Nanobody design against a gammaproteobacterial ACT domain-containing protein

Target, an ACT domain-containing protein from Gammaproteobacteria: MPRNGGPRLAIVNANVPHMIERISKAISGAGINIMDMLNKSRGDIACTLVDTAASVSAETVAQISDIEGVLGVRVL

Starting nanobody, numbered sequentially rather than by an antibody scheme: QVQLVESGGRLVQTGGSLRLSCAASGDILSIDHNGWFRQAPGKEREFVAAIEVREGSTYYADSVAGRFTISRDNAKNTVALQMNSLKPEDTAIYYCAAVQVYYDGDLDDYWGQGTQVTVSS

Co-folded model of the target and the binder:
């Protein structure tokens, strides 16, 4: 997924039901538009990239980190 | 290029404790995450716990939170899973995992051969 110069999150997650939905809900619930999203799955583990319209807060990062199946969250 | 070897799996009684260990070797400097997954007979392999190598943040499946603790010894390149208050539902083959994440969303994952944990009632 090409960079657009804006904020990007990288979430490493286990392949569990509703992972993408729960990530999207956390970001949208913070009032931040999702500009682009990519999920690359390799069997049991995936990386989800999310480009956002504005930087996400540490609180939103913590909320995403609390989703069951998340193995890590990075702000790129 | 990364080799992982699990150890420590054995038979234990309900309510008991067990510590699993995972030794990592090879091109380990690029690893971003370590983790443990498990597979019970007839089930899909499921997430148990993970640790971010550099930040040290830990993550747990809801079914093990408060009972299991993942840790990493950076000097020895070992990952451990301390398992307390064991239940028959914890019976599974436990796999050590290592993950390298790339900036474009690709990843490499590496897996051990597994170690059997059996919890008797």
């Amino acid at each position: 997924m090409p960079r657009n110069g804006g904020p990007r999150l990288a979430i490493v997650n286990a392949n569990v039901p509703h992972m993408i939905e729960r990530i999207s809900k956390a970001i949208s619930g913070a009032g931040i538009n999702i500009m682009d999203m990519l999920n690359k799955s390799r069997g049991d583990i995936a990386c989800t990239l999310v480009d956002t319209a504005a930087s996400v807060s540490a609180e939103t990062v913590a909320q995403i980190s609390d989703i069951e199946g998340v193995l890590g969250v990075r702000v790129l | 290029q990364v080799q992982l070897v699990e150890s420590g799996g054995r038979l234990v009684q309900t309510g008991g404790s067990l510590r699993l260990s995972c030794a990592a070797s090879g091109d380990i400097l690029s690893i971003d995450h370590n983790g443990w997954f498990r597979q019970a007979p007839g089930k899909e392999r499921e997430f148990v716990a993970a640790i971010e190598v550099r930040e040290g943040s830990t993550y747990y499946a809801d079914s093990v939170a408060g009972r299991f603790t993942i840790s990493r010894d950076n000097a020895k390149n070992t990952v451990a899973l301390q398992m307390n208050s064991l239940k028959p539902e914890d019976t599974a083959i436990y796999y050590c995992a290592a993950v390298q994440v790339y900036y474009d969303g690709d990843l490499d994952d590496y897996w051990g051969q597994g170690t059997q944990v059996t919890v008797s009632s």

All structures and effects on binding described here were computed, not measured.

Round 1. The replacements Ile28→Val, His33→Val and Leu107→Ile were together predicted to be tolerated. Position 28 in CDR1 had no stable contact either way. His33, also in CDR1, had packed against target Val12 and Gly72 and hydrogen-bonded to the Leu71 backbone, whereas valine only packed against Leu71. In CDR3, Ile107 kept leucine's contacts with target Arg42, Ile45 and Ala46 but missed Cys47. These losses apparently mattered little. The starting design remained the template, the best design so far.

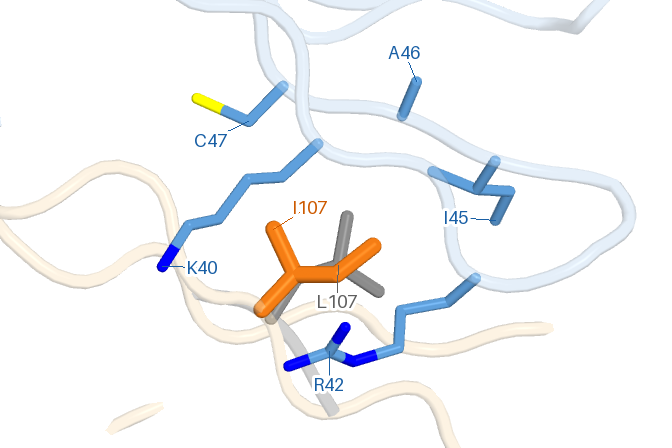
Leu107→Ile, with the old side chain in gray, the new one in orange, and target Lys40, Arg42, Ile45, Ala46 and Cys47 in blue. Throughout, dashed lines are the polar contacts of just the one model drawn; the text counts only contacts that most of the models share.

Round 2. Gly105→Asn and Asp106→Ser, both in CDR3, were expected to reduce affinity. Asn105 packed against target Leu49 and hydrogen-bonded to Arg74, but the short, neutral serine gave up aspartate's salt bridge to target Lys40. Binder Phe37 also lost target Leu71, and binder Val101 lost Val12. The new contacts seemingly could not compensate, and the template stayed.

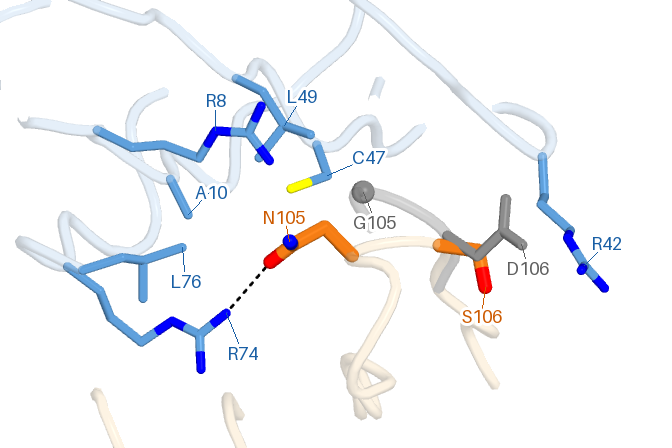
Gly105→Asn and Asp106→Ser, with target residues including Arg42, Cys47, Leu49 and Arg74.

Round 3. His33→Phe, Gly105→Glu and Leu107→Asn brought a large predicted loss. The complex could not be modelled reliably, so the new contacts were unknown. One plausible cost was placing a polar amide where leucine had covered the target's largely nonpolar Ile45, Ala46 and Cys47. None was kept.

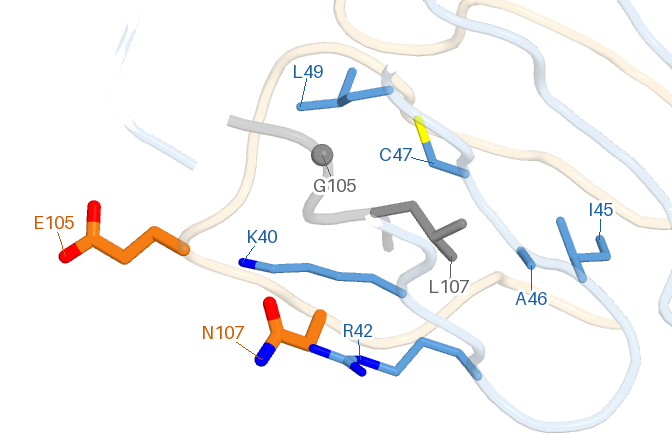
Leu107→Asn and Gly105→Glu laid onto the template's pose, near target Arg42, Ile45, Cys47 and Leu49.

Round 4. Glu52→Gln in CDR2 and Tyr103→Glu in CDR3 were expected to enhance affinity. Gln52 still packed against target Gly72 and added a hydrogen bond to the Val73 backbone. An amide can donate to a backbone carbonyl, which a charged carboxylate cannot, so it may have suited this strand better. Glu103, like the tyrosine, only grazed target Arg8 and Leu49. Elsewhere, binder Tyr59 also bonded to the Val73 backbone, binder Val101 reached target Cys47, and binder Asp104 formed a salt bridge with target Lys40. Both replacements entered the template.

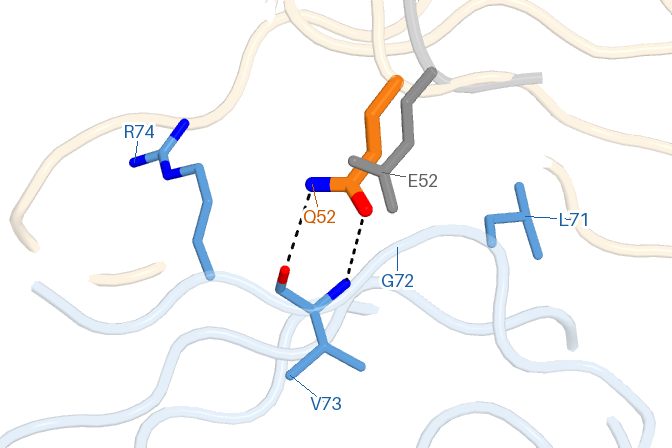
Glu52→Gln beside target Leu71, Gly72, Val73 and Arg74.

Round 5. The combination of Ala50→Glu, Asp104→Ser and Gly105→Tyr was predicted to be severely damaging and was dropped. No trustworthy binding geometry emerged. In the template, Ala50 in CDR2 lay against target Leu71, an unpromising place for a charge. Serine could not preserve the salt bridge from position 104, and tyrosine may have crowded CDR3.

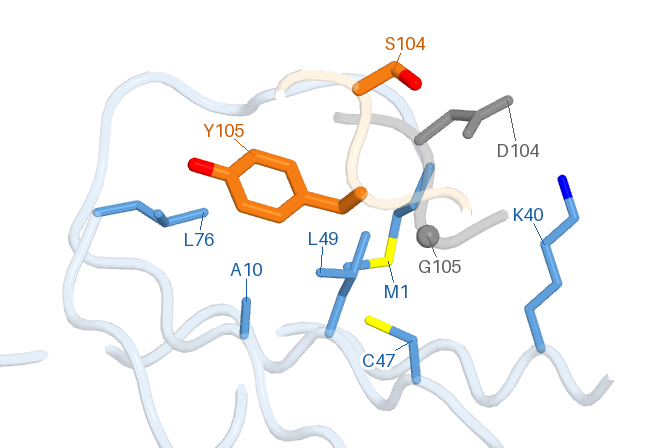
Gly105→Tyr and Asp104→Ser, with target residues including Met1, Lys40, Cys47 and Leu49.

Round 6. A predicted loss followed His33→Leu, Tyr59→Arg and Asp109→Glu. The ring of Tyr59 in CDR2 had spanned target Ser65, Val70, Leu71 and Gly72, while arginine engaged only the helical Ser65, probably a poor exchange. Leu33 packed against target Val12 and Leu71 but lacked histidine's hydrogen bond. Glu109 in CDR3 reached target Arg42, Ile45 and the Gly43 backbone, yet brought its negative charge near Asp44. The template was unchanged.

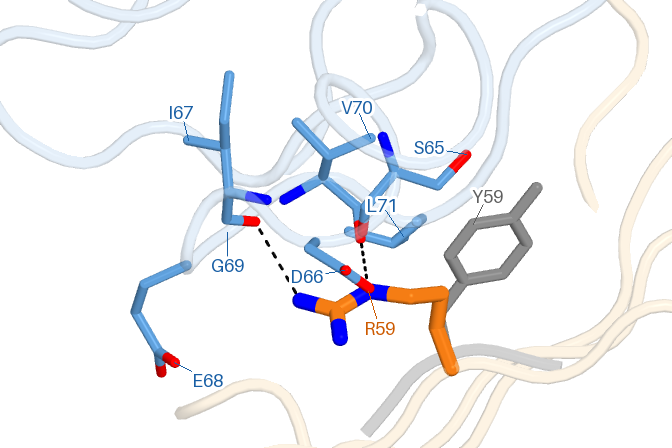
Tyr59→Arg beside the target stretch from Ser65 to Leu71.

Round 7. Asp104→Val, Leu107→Ile and Asp109→Pro, all in CDR3, were predicted to be advantageous. Val104 traded the salt bridge to target Lys40 for packing and a backbone-to-backbone hydrogen bond with target Met1. Ile107 preserved leucine's contacts, including a backbone hydrogen bond to target Arg42. Pro109 packed against Arg42, which aspartate had scarcely reached, and its ring may have stiffened the loop. All three were carried forward, though their separate contributions were unresolved.

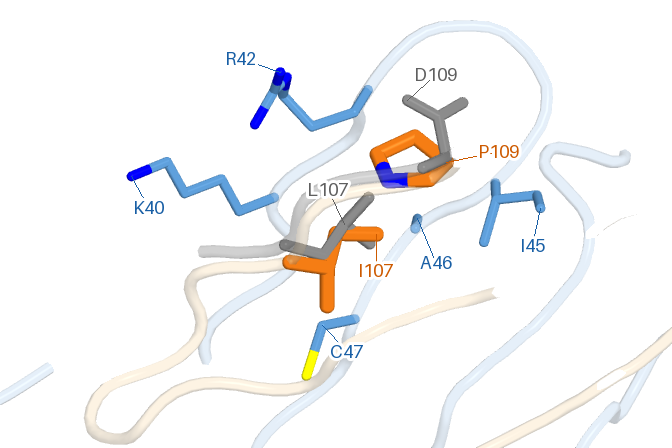
Leu107→Ile and Asp109→Pro near target Arg42, Ile45, Ala46 and Cys47.

Round 8. His33→Trp, Tyr59→Leu and Gly105→Tyr were expected to reduce affinity sharply. With no dependable model of the complex, the cause could only be guessed. Tryptophan may have been too large beside target Val12 and Gly72, leucine lacked the broad ring of Tyr59, and position 105 again took on bulk. The template stood.

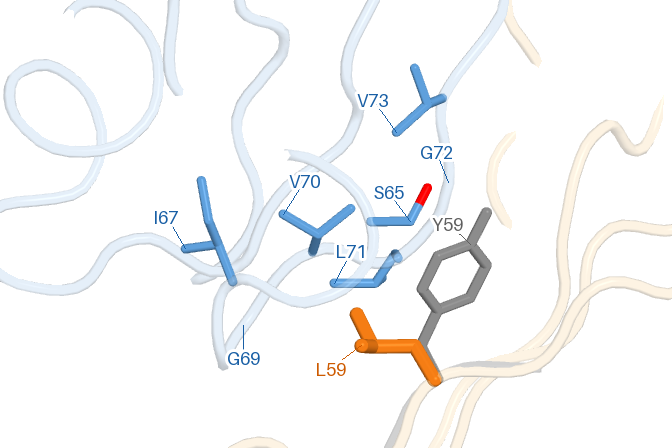
Tyr59→Leu laid onto the template's pose, near target Ser65, Val70, Leu71 and Gly72.

Round 9. Tyr59→Asp, Val104→Ile and Asp108→Leu produced a large predicted loss. Asp59 hydrogen-bonded to the backbone of target Gly69 and Val70 but supplied none of tyrosine's packing. Ile104 lost the backbone bond to target Met1, and Leu108 in CDR3 forfeited a salt bridge to target Arg42, although binder Asp106 gained one. Binder Gln52 and Glu55 also lost their links to target Val73 and Arg74, suggesting a wider loosening of CDR2. The set was discarded.

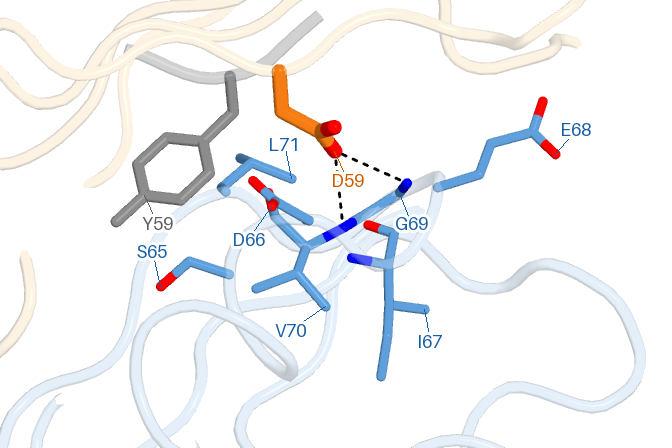
Tyr59→Asp beside target residues including Ser65, Gly69, Val70 and Leu71.

Round 10. Gly105→Met with Pro109→Ala was predicted to be damaging. Methionine packed against target Leu38 and Leu49, which glycine had only brushed, but the backbone bond between binder Val104 and target Met1 disappeared. Alanine largely gave up proline's contact with target Arg42. Glycine permits backbone angles that other residues disfavor, so the loop's shape may have mattered more than the added packing. Neither replacement was retained.

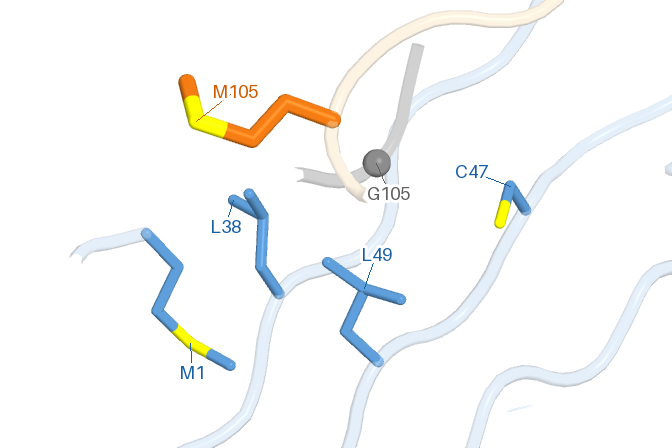
Gly105→Met with target Met1, Leu38, Cys47 and Leu49.

Round 11. Ile28→Thr, His33→Val and Val101→Thr gave a predicted gain and became part of the template. Val33 exchanged histidine's hydrogen bond and Gly72 contact for nonpolar packing against both target Val12 and Leu71. Thr28 had no stable contact, and Thr101 in CDR3 only skimmed target Val12 and Arg74. Nearby, binder Glu103 gained a salt bridge to target Arg3, a backbone hydrogen bond to Arg8 and packing against Leu76, while binder Ile107 and Asp108 lost polar links to target Arg42. Since Val33 had appeared in the neutral first round, the benefit may have come from this CDR3 rearrangement.

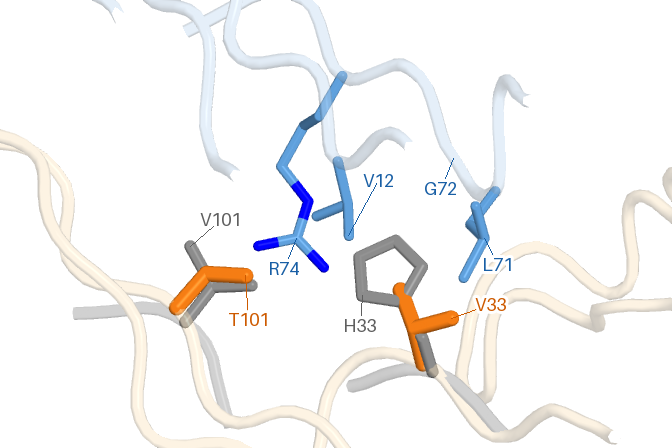
His33→Val and Val101→Thr with target Val12, Leu71, Gly72 and Arg74.

Round 12. Thr101→Phe and Glu103→Asp were predicted to be strongly damaging, leaving the template in place. Phe101 packed against target Ala10, Cys47, Leu49 and Leu76, but binder Val33 lost target Val12 and binder Phe37 lost Asp44. Asp103, one methylene shorter than glutamate, kept its contacts with target Arg8 and Leu76 but no longer reached Arg3. The missing salt bridge, displacement by the ring, or both could have been responsible.

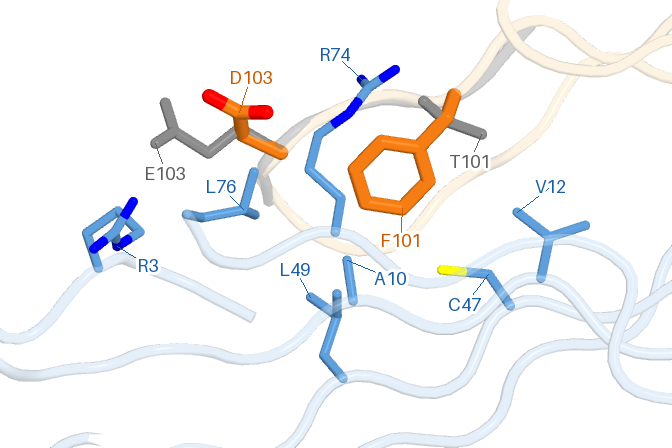
Glu103→Asp and Thr101→Phe with target residues including Arg3, Cys47, Leu49 and Leu76.

Round 13. Val104→Ile, Gly105→Leu and Asp106→Asn were expected to reduce affinity greatly and were not adopted. Leu105 packed against target Leu38 and Leu49, but Ile104 lost the bond to Met1, and neutral Asn106 lost aspartate's salt bridges to Lys40 and Arg42. Binder Glu103 also detached from target Arg3 and Arg8, and binder Ile107 from target Ile45. New packing by binder Tyr102 on target Ala10 and Val12 apparently could not offset these losses along CDR3.

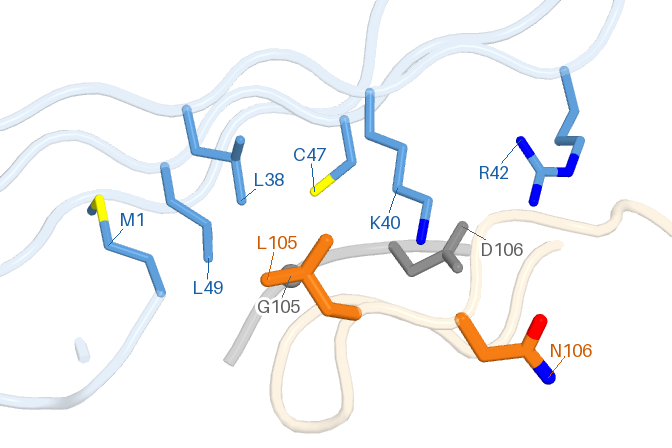
Gly105→Leu and Asp106→Asn with target residues including Leu38, Lys40, Arg42 and Leu49.

Round 14. With Ala50→Ser, Ala97→Gly and Asp106→Asn, the result was a predicted loss. Ser50 stayed against target Leu71 and added a hydrogen bond to its backbone, while Gly97 in CDR3 lost only a faint contact with target Ile45. Asn106 made no salt bridge to target Lys40 or Arg42. Because asparagine matches aspartate closely in size, the missing charge was the likeliest cost. The template did not change.

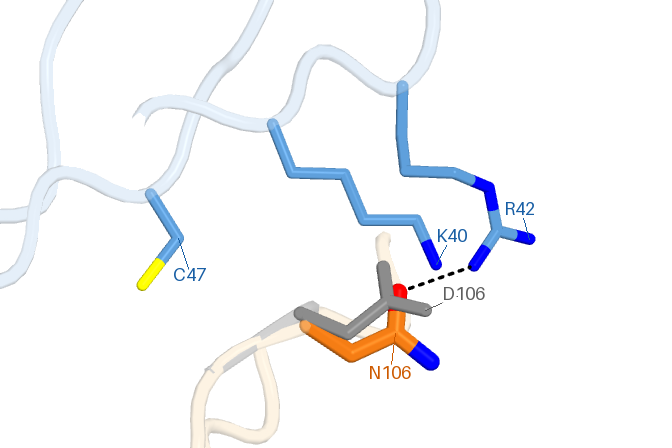
Asp106→Asn with target Lys40, Arg42 and Cys47.

Round 15. Ala50→Phe, Arg54→Asp and Tyr59→Gln, all in CDR2, led to a large predicted loss and were set aside. Phe50 still packed against target Leu71, but binder Phe37 no longer did, perhaps displaced by the larger ring. Asp54 removed a positive charge near target Arg74 without pairing with it, and binder Glu55 lost its salt bridge there. Gln59 bonded to the backbone of target Asp66 and Ile67, abandoning tyrosine's packing and its bond to Val73.

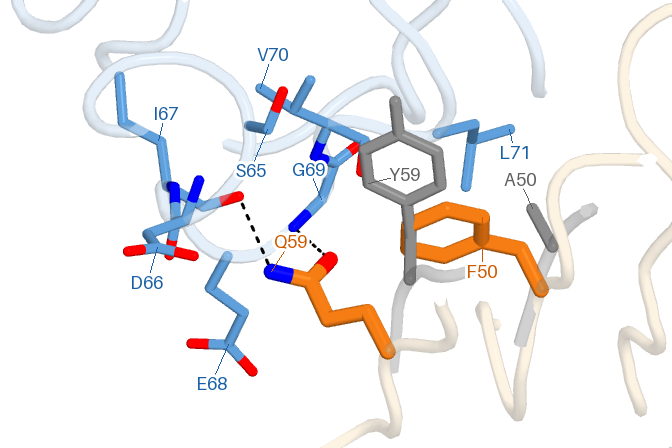
Tyr59→Gln and Ala50→Phe beside the target stretch from Ser65 to Leu71.

Round 16. Arg54→Met and Asp106→Trp were expected to reduce affinity. Methionine relieved the like-charge approach to target Arg74 but made little contact. Tryptophan packed against target Lys40 without replacing the salt bridges to Lys40 and Arg42. Binder Ile107 and Asp108 regained their links to Arg42, but this seemingly did not make up for the charge lost at 106. The template was kept.

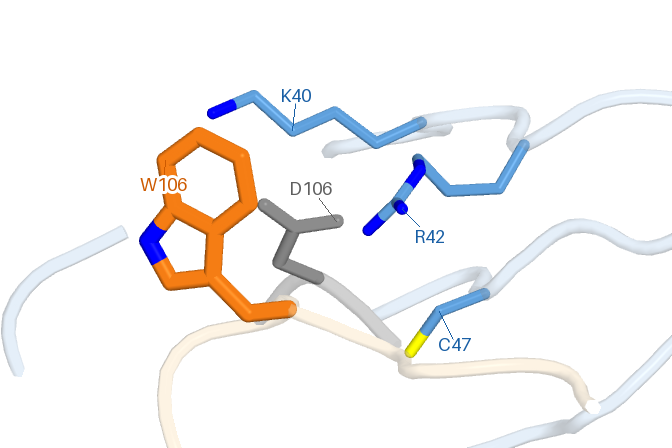
Asp106→Trp with target Lys40, Arg42 and Cys47.

Round 17. Ala50→Gln, Tyr59→Leu and Gly105→Tyr were predicted to be highly damaging and were not kept. The binder's placement was too uncertain for contacts to explain the result. The set enlarged two small residues and removed the ring lying across target Val70 to Gly72, any of which could have unsettled the fit.

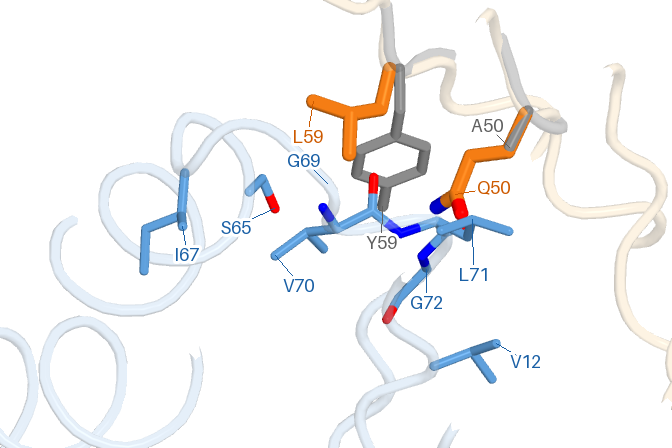
Tyr59→Leu and Ala50→Gln laid onto the template's pose, near target Ser65, Val70, Leu71 and Gly72.

The best design overall was the template from round 11, with a confidently modelled interface and a large predicted gain over the start. It carried Ile28→Thr, His33→Val, Glu52→Gln, Val101→Thr, Tyr103→Glu, Asp104→Val, Leu107→Ile and Asp109→Pro.

Final sequence: QVQLVESGGRLVQTGGSLRLSCAASGDTLSIDVNGWFRQAPGKEREFVAAIQVREGSTYYADSVAGRFTISRDNAKNTVALQMNSLKPEDTAIYYCAAVQTYEVGDIDPYWGQGTQVTVSS

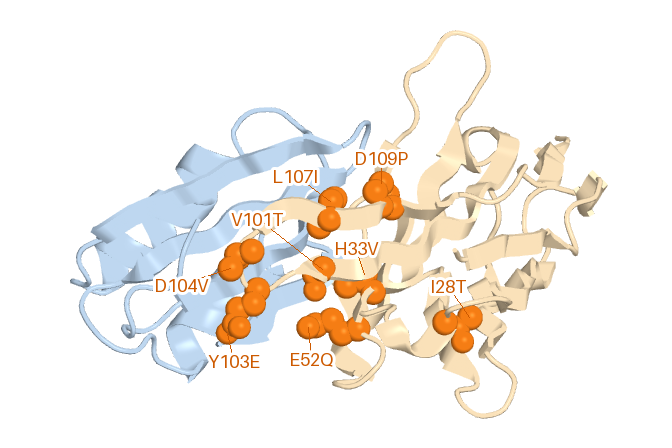
The final complex, with the target in pale blue, the binder in pale orange, and side chains that differ from the start as orange spheres.

Every round changed several residues, so preferences at individual positions remained inferences. Around target Leu71, the predictions favored nonpolar cover from binder Val33, a small Ala50 and the framework residues Phe37 and Phe47. They favored the aromatic Tyr59 and the amide of Gln52 along the same stretch, both hydrogen-bonding to the target's Val73 backbone. Target Ile45 was best served by an aliphatic isoleucine or leucine at binder position 107, supported by Phe37, Val99 and Trp111.

The predictions also favored complementary charges: binder Asp106 for target Lys40 and Arg42, the long Glu103 for target Arg3, Glu55 for target Arg74, and framework Arg45 for target Asp44. Binder Val104, Gly105 and Pro109 appeared to suit the CDR3 shape that reached target Met1 and Arg42.

The changes to avoid, on these predictions, were replacing Tyr59, neutralizing Asp106, shortening Glu103, enlarging Ala50 or Val104, putting large aromatic rings at 33 or 101, and adding a side chain at Gly105. Extra packing at 101 or 105 came with the loss of established contacts, so the models favored keeping the loop's existing fit over filling more space.